The target is ribonuclease HII from Eubacteriales.

Target sequence: MYTGENKLVIPYNSDDGKPFEDINMWNMGYKLVAGIDEAGRGPLAGPVVAACVILPKNELPDGILDKNNNIRDSKRLSPAQRESLYQIIMSSAIAVGIGRVGPEQIDEINILNATRIAMEQAIHNCSCQPDCVLIDAVELYNCPFPQYSFTKGDIRSLAIAAASIIAKVTRDREMAEWALKYPEYGFDSHMGYGTKQHIECIQRFGLSPIHRKSFCKKIIIGNSKQA

Starting binder, a nanobody, with residues numbered sequentially along the chain: DVQLVESGGGSVQAGGSLRLSCAASGKTSRIKIMGWFRQAPGKEREGVAAGSYTSGSTYYADSVKGRFTVSLDNAENTVYLQMNSLKPEDTALYYCAATQANVGNALLSFYYDYWGQGTQVTVSS

Here is the predicted structure of the unmutated complex.
Amino acid sequence: MYTGENKLVIPYNSDDGKPFEDINMWNMGYKLVAGIDEAGRGPLAGPVVAACVILPKNELPDGILDKNNNIRDSKRLSPAQRESLYQIIMSSAIAVGIGRVGPEQIDEINILNATRIAMEQAIHNCSCQPDCVLIDAVELYNCPFPQYSFTKGDIRSLAIAAASIIAKVTRDREMAEWALKYPEYGFDSHMGYGTKQHIECIQRFGLSPIHRKSFCKKIIIGNSKQA
Amino acid sequence: DVQLVESGGGSVQAGGSLRLSCAASGKTSRIKIMGWFRQAPGKEREGVAAGSYTSGSTYYADSVKGRFTVSLDNAENTVYLQMNSLKPEDTALYYCAATQANVGNALLSFYYDYWGQGTQVTVSS
Repeated sequence: MYTGENKLVIPYNSDDGKPFEDINMWNMGYKLVAGIDEAGRGPLAGPVVAACVILPKNELPDGILDKNNNIRDSKRLSPAQRESLYQIIMSSAIAVGIGRVGPEQIDEINILNATRIAMEQAIHNCSCQPDCVLIDAVELYNCPFPQYSFTKGDIRSLAIAAASIIAKVTRDREMAEWALKYPEYGFDSHMGYGTKQHIECIQRFGLSPIHRKSFCKKIIIGNSKQA
Repeated sequence: DVQLVESGGGSVQAGGSLRLSCAASGKTSRIKIMGWFRQAPGKEREGVAAGSYTSGSTYYADSVKGRFTVSLDNAENTVYLQMNSLKPEDTALYYCAATQANVGNALLSFYYDYWGQGTQVTVSS
């Protein structure tokens, strides 16, 4: 149960016995603590999207830790629950920034460097400058702020969890738009991930302009030998 | 829960002017930024101009700077785009958009949750 005080009676999820890293940063004297996370490293198609979110210190939005809509359970959320949290985060965050790197650039510089660039863009596109940044398992090269990287950052930081939701919803909306332009691939179902359905569509119709060619080489090489 | 309706589009000759307006209705109290985007046939949608209700800041694409002026009317939940010295390259479907977030680059379409249906602007040579 969240108490709303700085001396937190620790609100836990099912696997978490530790205080949020956001609280540690506020206690160190940072005021504007940003969380950064990405969506879309694994798909065969579409962009990688990153988000930067600064949450209010000592005044968490209503419902962000609600039993039925808990941001800490982000991977277990339904699409409707995720959309609800998205609206809460977007309207109540001090600042939000989003970065995006498309499939062509992913092919040119690889997915890890593309993810770093998307995260750096997200920080740059934020409406105010953070005092420090909390990042899910990535170290940035071009960040002028103190950075703290954590494995499983989305469990350990409310701001990282918020960024995870913003990045995921933003990317899923873009993939739904691509499904309208390229309906034969099912982008509104699999979001570009390499499901059996998606791979079969690639084998049948070839690559669309939004496919990551570097991710699809094995699929394409097999088809070209049969032609 | 937010609806955007554009008006003011039409046909004009090069060098002419048009004024677009966009009225927001519904749950508008949390809108922080309103902006204008355009899409020409066969091209990607691009940001044109935007204004922040919270900071008063305005944002313009380089291609329209000095010719277009965005303005906000808080009392009417309305954003305007005054388009002067129009060129054939300005021909596009113009969309109004709104976001609840404070963002630093308001010309990027993925920040915007609410979109209008668009109003056509055609500039003949």

Every structure and every binding effect described here is computed; none has been measured in a laboratory.

### Trial 1

Two edits arrive together in CDR3, the binder's third binding loop: asparagine in place of Gln100 and asparagine in place of Gly104. Should both be adopted, the target is predicted to be held far more tightly, so the pair is carried forward as the running best. The starting binder has no reliable modelled placement, so its old contacts can't be described. In the new model, the Asn100 side chain hydrogen-bonds to the backbone of the target's Met90, on a helix, and Asn104 hydrogen-bonds to the target's Asn125, on another. Asparagine's polar side chain probably suits both places, but the trial can't say which edit matters more.

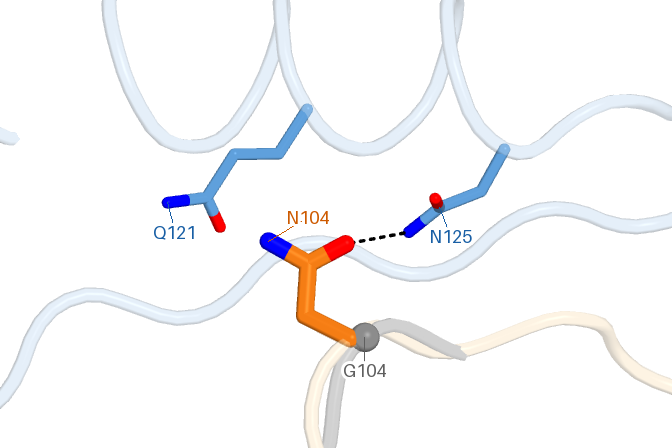
Asparagine in place of Gly104, with the old binder laid onto the new pose: old side chain gray, new one orange, target residues Gln121 and Asn125 blue. Each close-up shows one of several predicted models, with close polar atoms joined by dashes; the text follows the consensus of the predictions, so the two can differ.

### Trial 2

The edit is tryptophan in place of Ala101, in CDR3. Predicted affinity for the target, with the running best as reference, decreases greatly, and the edit is dropped. In the running best, Ala101 rests against the target's Val96 and Ile98, two nonpolar strand residues. With tryptophan, the model no longer settles on a dependable placement. A likely reason is size: tryptophan is far bulkier than alanine and may not fit where alanine does.

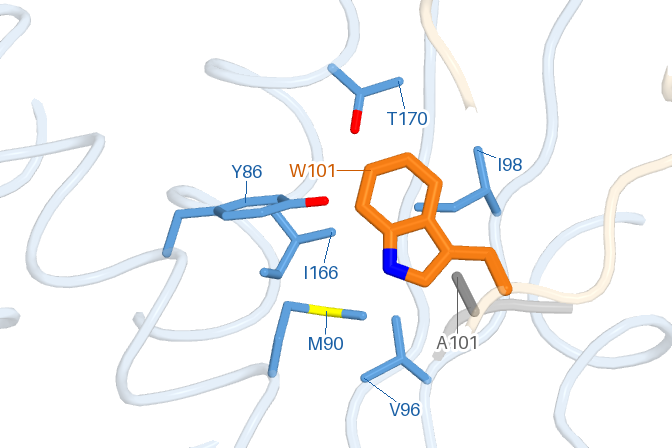
Tryptophan in place of Ala101, shown with target residues Tyr86, Met90, Val96, Ile98, Ile166 and Thr170.

### Trial 3

Two CDR3 edits are tried together: valine in place of Asn104 and aspartate in place of Phe110. In this double variant, recognition of the target is predicted to be far poorer, and the running best stays. Before the edits, Asn104 hydrogen-bonds to the target's Asn125, while Phe110 lies against Arg173, Glu174 and Glu177 on a target helix. Afterward, neither contact can be modelled with confidence. Valine can't replace the side-chain hydrogen bond, and aspartate brings negative charge near two glutamates; either or both may be to blame.

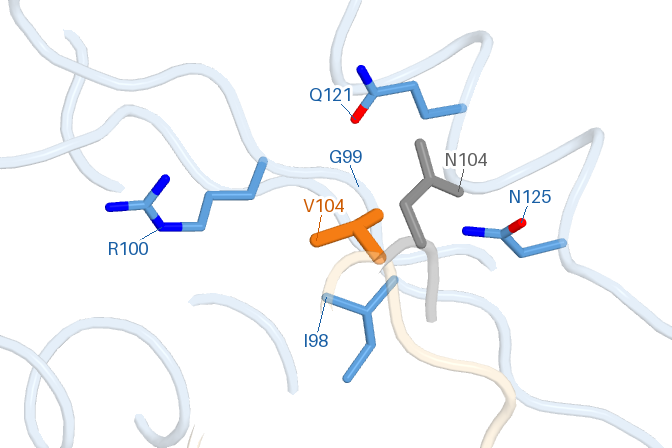
Valine in place of Asn104, with the variant laid onto the earlier design's pose, near target residues Ile98, Gly99, Arg100, Gln121 and Asn125.

### Trial 4

The edit is glutamate in place of Lys32, in CDR1, the first binding loop. Should it be adopted, the target is predicted to be held more tightly, and this variant becomes the running best. Lys32 makes only slight contact with the target's Ser127, a loop residue; Glu32 hydrogen-bonds to it. The binder's Arg30 gives up its packing against the target's Ser91, yet the prediction still improves. The new hydrogen bond plausibly outweighs that loss.

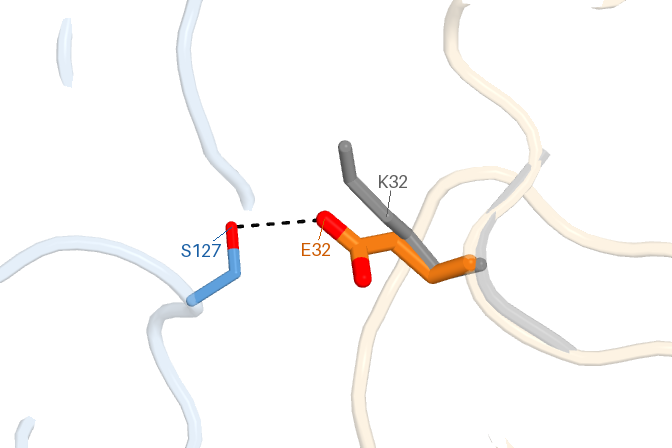
Glutamate in place of Lys32, beside target residue Ser127.

### Trial 5

Two CDR3 edits come as a pair: aspartate in place of Asn100 and isoleucine in place of Val103. Affinity, as predicted against the running best, falls sharply, and the pair is set aside. Asn100 had bonded to the backbone of the target's Met90, and Val103 had packed against the target's Ile98. Neither contact survives in a trustworthy model. Aspartate adds a negative charge and isoleucine adds bulk, but the trial doesn't separate their effects.

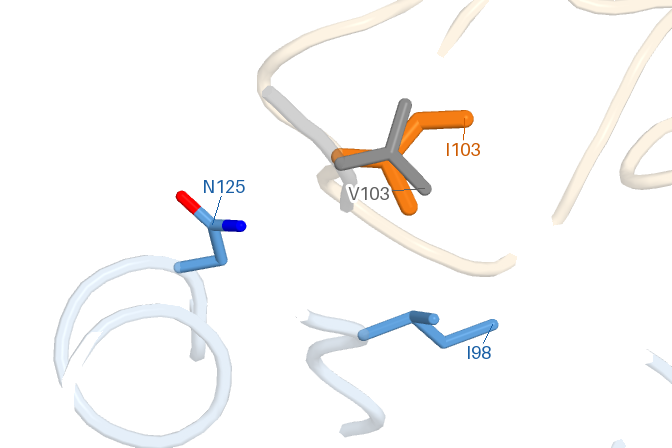
Isoleucine in place of Val103, with the variant laid onto the earlier design's pose, near target residues Ile98 and Asn125.

### Trial 6

Here Val103 is tested alone, with threonine in place of Val103. In this variant, recognition of the target is predicted to be poorer, and the running best is unchanged. Valine packs against the target's Ile98; threonine touches Ile98 and Asn125 only lightly. The neighboring Asn104 also loses its packing against the target's Gln121. Threonine is close to valine in size but more polar, which probably makes it a weaker partner for a nonpolar isoleucine.

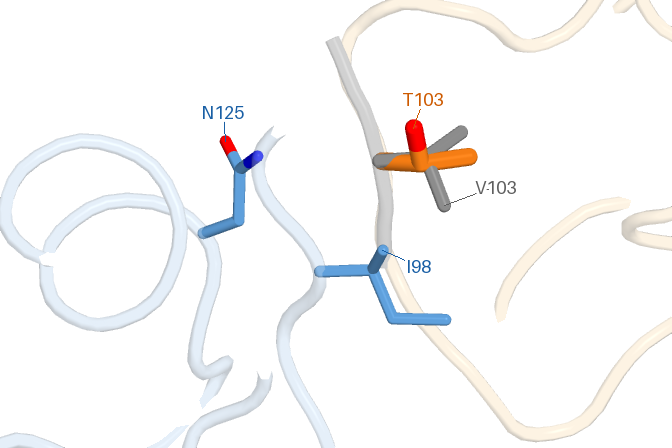
Threonine in place of Val103, near target residues Ile98 and Asn125.

### Trial 7

The edit is phenylalanine in place of Tyr111, in CDR3. Should it be adopted, the target is predicted to be held more weakly, so it isn't kept. Both side chains pack against the target's Ile98 and Thr170, so the listed contacts don't explain the loss. The two residues differ only by tyrosine's hydroxyl group, which suggests that this polar group helps in some way the contacts don't reveal.

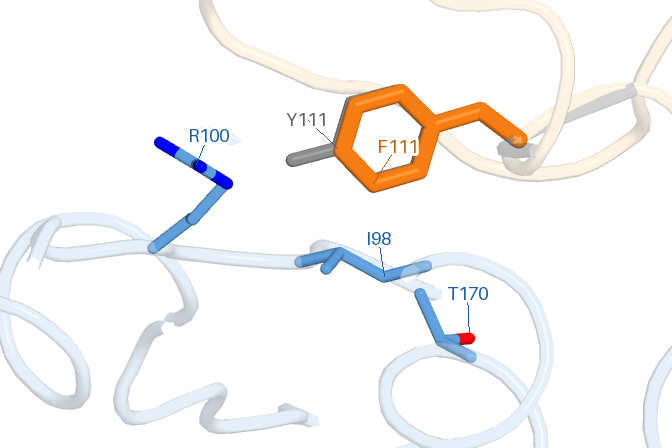
Phenylalanine in place of Tyr111, near target residues Ile98, Arg100 and Thr170.

### Trial 8

Two edits in different loops are combined: glutamine in place of Arg30 in CDR1, and arginine in place of Ser109 in CDR3. Predicted affinity, relative to the running best, decreases, and neither edit is carried forward. Arg30 hydrogen-bonds to the backbone of the target's Ala93; Gln30 bonds to the backbones of both Ser91 and Ala93. Ser109 hydrogen-bonds to the target's Glu177; Arg109 packs against that glutamate and forms a salt bridge with it. On paper both contacts look richer, so they don't explain the result, and the blame can't be assigned to either edit.

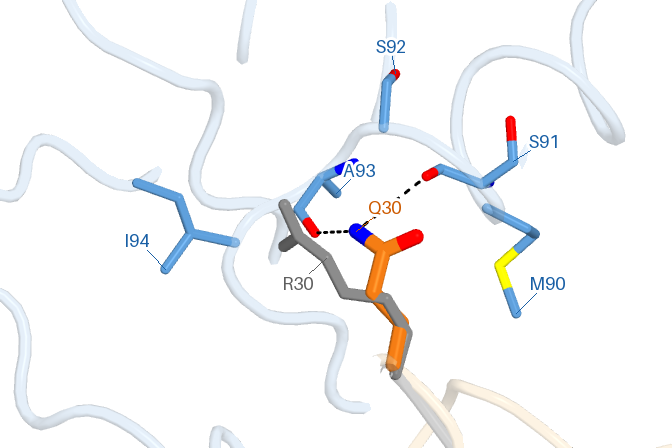
Glutamine in place of Arg30, near target residues Met90, Ser91, Ser92, Ala93 and Ile94.

### Trial 9

The edit is aspartate in place of Ser109. In this variant, recognition of the target is predicted to be far poorer, and the running best stays. The hydrogen bond from Ser109 to the target's Glu177 gives way to two negative charges close together. Arg30 gains packing against the target's Ala93, but that doesn't rescue the design. Charge repulsion is the likely reason.

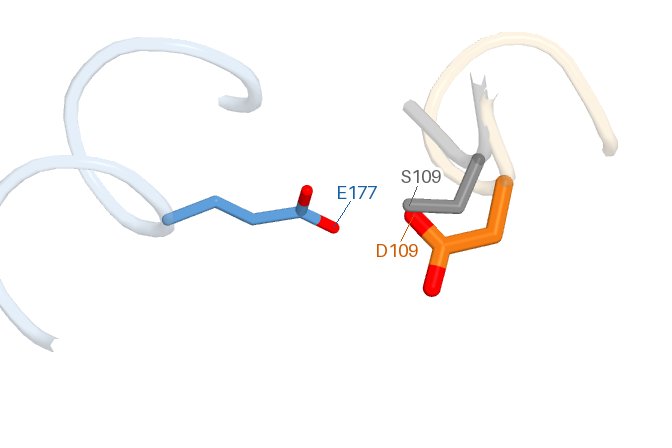
Aspartate in place of Ser109, beside target residue Glu177.

### Trial 10

Phe110 is now tested alone, with isoleucine in place of Phe110. Should this edit be adopted, the target is predicted to be held far more weakly, and it is dropped. Phenylalanine packs across the target's Thr170, Arg173, Glu174 and Glu177; isoleucine reaches only the two glutamates. The nearby Ser109 also loses its hydrogen bond to Glu177. Isoleucine is nonpolar too, so the smaller, non-aromatic side chain probably covers too little of this helix.

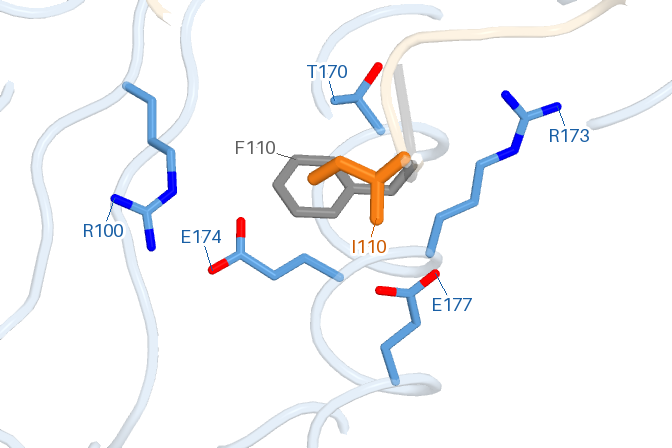
Isoleucine in place of Phe110, near target residues Arg100, Thr170, Arg173, Glu174 and Glu177.

### Trial 11

The edit is leucine in place of Glu32, the CDR1 residue introduced in Trial 4. Predicted affinity, with the running best as reference, drops by a large margin, and glutamate remains. The hydrogen bond from Glu32 to the target's Ser127 shrinks to a faint touch, and Thr54, in CDR2, stops packing against the same serine. Arg30 regains packing on the target's Ser91, without making up the difference. Leucine can't form a side-chain hydrogen bond, a plausible cause of the decline.

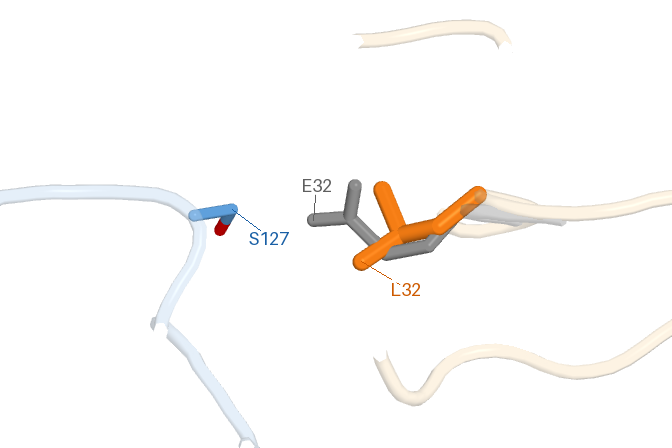
Leucine in place of Glu32, beside target residue Ser127.

### Trial 12

Two CDR3 edits are made at once: phenylalanine in place of Ser109 and glutamate in place of Asp113. In this double variant, recognition of the target is predicted to be much poorer, and the running best holds. Ser109 had bonded to the target's Glu177. Asp113 had packed against and hydrogen-bonded to the target's Tyr86, and formed a salt bridge with its Arg173. None of this is confidently modelled afterward. Glutamate keeps aspartate's charge but is longer, and phenylalanine is much larger than serine; size may matter at either position.

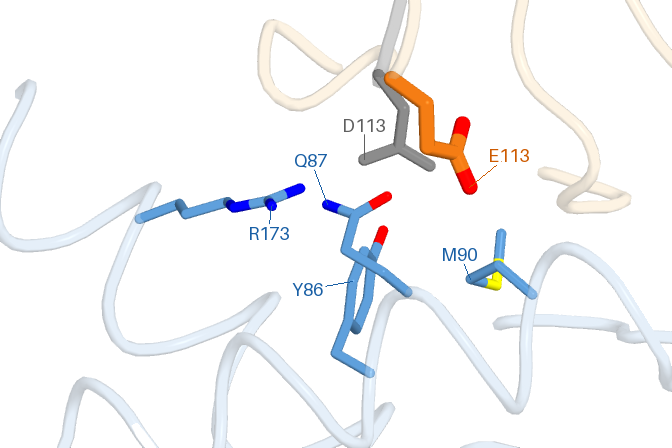
Glutamate in place of Asp113, with the variant laid onto the earlier design's pose, near target residues Tyr86, Gln87, Met90 and Arg173.

### Trial 13

The edit is asparagine in place of Ala101. Should it be adopted, the target is predicted to be held far more weakly, so alanine stays. Alanine's packing against the target's Val96 and Ile98 is replaced by no dependable placement at all. Asparagine is both larger and more polar than alanine, and either property could be a poor match for these nonpolar residues.

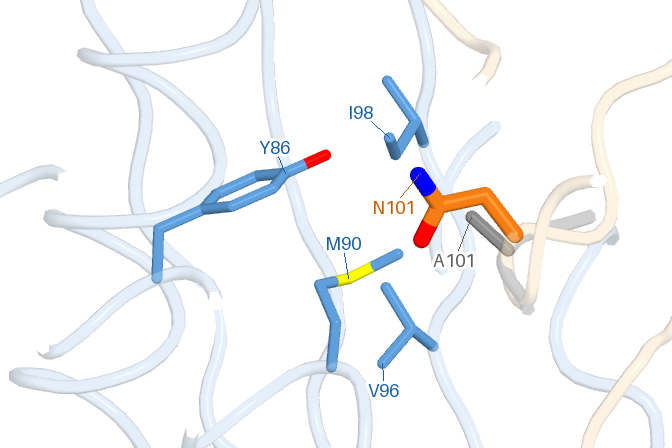
Asparagine in place of Ala101, with the variant laid onto the earlier design's pose, near target residues Tyr86, Met90, Val96 and Ile98.

### Trial 14

Two edits are paired: leucine in place of Arg30 and serine in place of Ala101. Predicted affinity falls far below that of the running best, and both are dropped. Leu30 packs against the target's Ser91 but loses arginine's hydrogen bond to the backbone of Ala93. Ser101 still packs against Val96 and Ile98, as alanine does. The lost hydrogen bond may contribute, but serine's added polarity can't be ruled out.

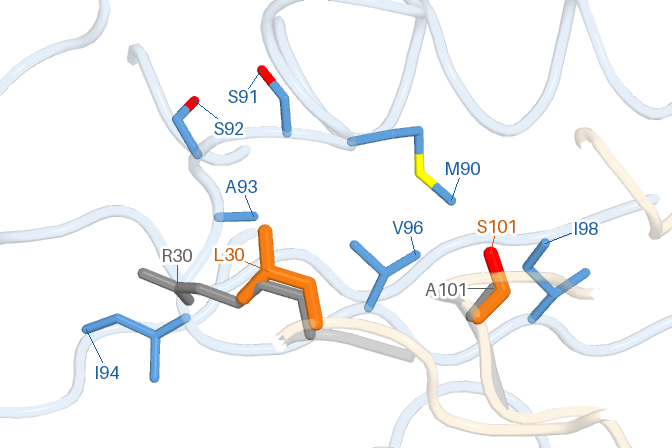
Leucine in place of Arg30 and serine in place of Ala101, near target residues Met90, Ser91, Ser92, Ala93, Ile94, Val96 and Ile98.

### Trial 15

The edit is tyrosine in place of Ala101. In this variant, recognition of the target is predicted to be far poorer, and the running best is kept. Tyrosine packs against Val96 and Ile98 and adds the target's Met90. Meanwhile, Asn100 loses its bond to the backbone of Met90, and Asn102 loses a backbone-to-backbone hydrogen bond with Val96. The larger side chain probably gains its contact at the expense of its neighbors.

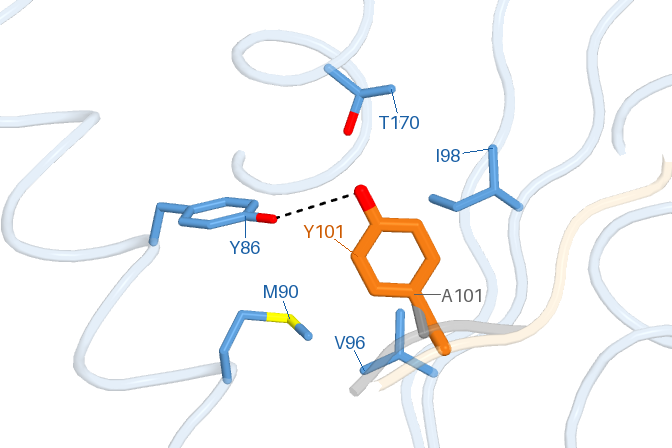
Tyrosine in place of Ala101, near target residues Tyr86, Met90, Val96, Ile98 and Thr170.

### Trial 16

The edit is asparagine in place of Ser109. Should it be adopted, the target is predicted to be held about equally tightly; with no gain, the running best stays as it is. Serine's hydrogen bond to the target's Glu177 fades to a slight contact. Asparagine is uncharged, so it avoids the repulsion suspected with aspartate, and the serine bond itself may contribute little.

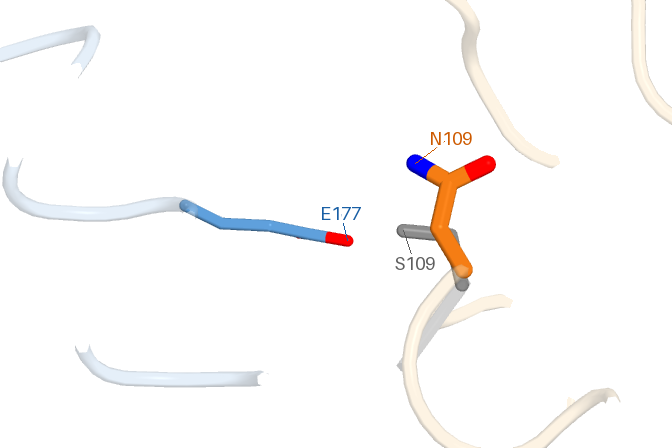
Asparagine in place of Ser109, beside target residue Glu177.

### Trial 17

The edit is lysine in place of Arg30. Predicted affinity, compared with the running best, is essentially maintained, and arginine is retained. Lysine keeps the hydrogen bond to the backbone of the target's Ala93 and also packs against Ser91 and Ser92. The two side chains are both long and positively charged, which probably makes them interchangeable here.

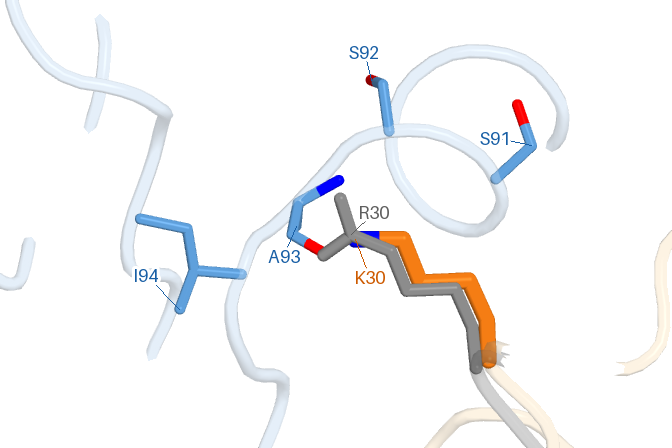
Lysine in place of Arg30, near target residues Ser91, Ser92, Ala93 and Ile94.

### The overall best and what this target wants

The overall best is the variant from Trial 4, carrying Glu32, Asn100 and Asn104. It is predicted to bind far better than the starting binder.

Final binder sequence: DVQLVESGGGSVQAGGSLRLSCAASGKTSRIEIMGWFRQAPGKEREGVAAGSYTSGSTYYADSVKGRFTVSLDNAENTVYLQMNSLKPEDTALYYCAATNANVNNALLSFYYDYWGQGTQVTVSS

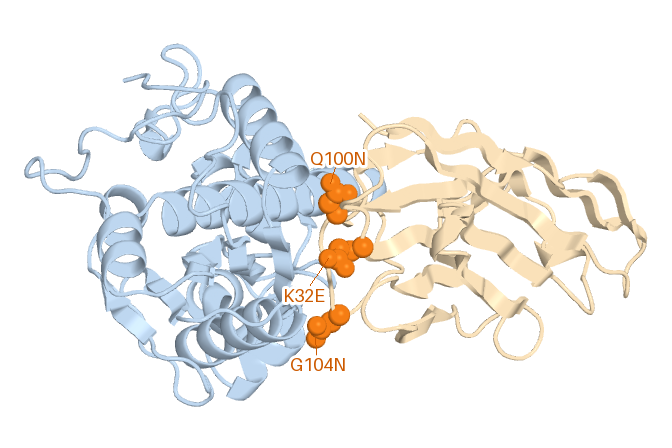
The whole final complex, with the target pale blue, the binder pale orange, and the side chains that differ from the start shown as orange spheres.

The predictions favor a binder whose CDR3 carries most of the interface. At position 101, facing Val96 and Ile98, they favor small, nonpolar alanine: tryptophan, tyrosine and asparagine each do far worse alone, while serine was tested only alongside another edit. Position 103 favors valine over the more polar threonine; isoleucine remains unresolved. Position 110 wants a broad aromatic side chain across the helix containing Arg173 and Glu177, and position 111 favors tyrosine over phenylalanine.

Polar partners matter too. Asparagine at 100 and 104 fits the modelled hydrogen bonds to Met90's backbone and Asn125, though their separate contributions are unknown. Asp113 pairs with Tyr86 and Arg173, but its replacement was never tested alone. In CDR1, position 32 favors glutamate, which can hydrogen-bond to Ser127, over lysine and especially leucine. Position 30 accepts arginine or lysine.

Near Glu177, position 109 tolerates serine or asparagine, while aspartate is best avoided. More broadly, the predictions warn against bulk at 101 and against judging an edit by its own contacts alone: a larger side chain can gain a contact while its neighbors lose theirs.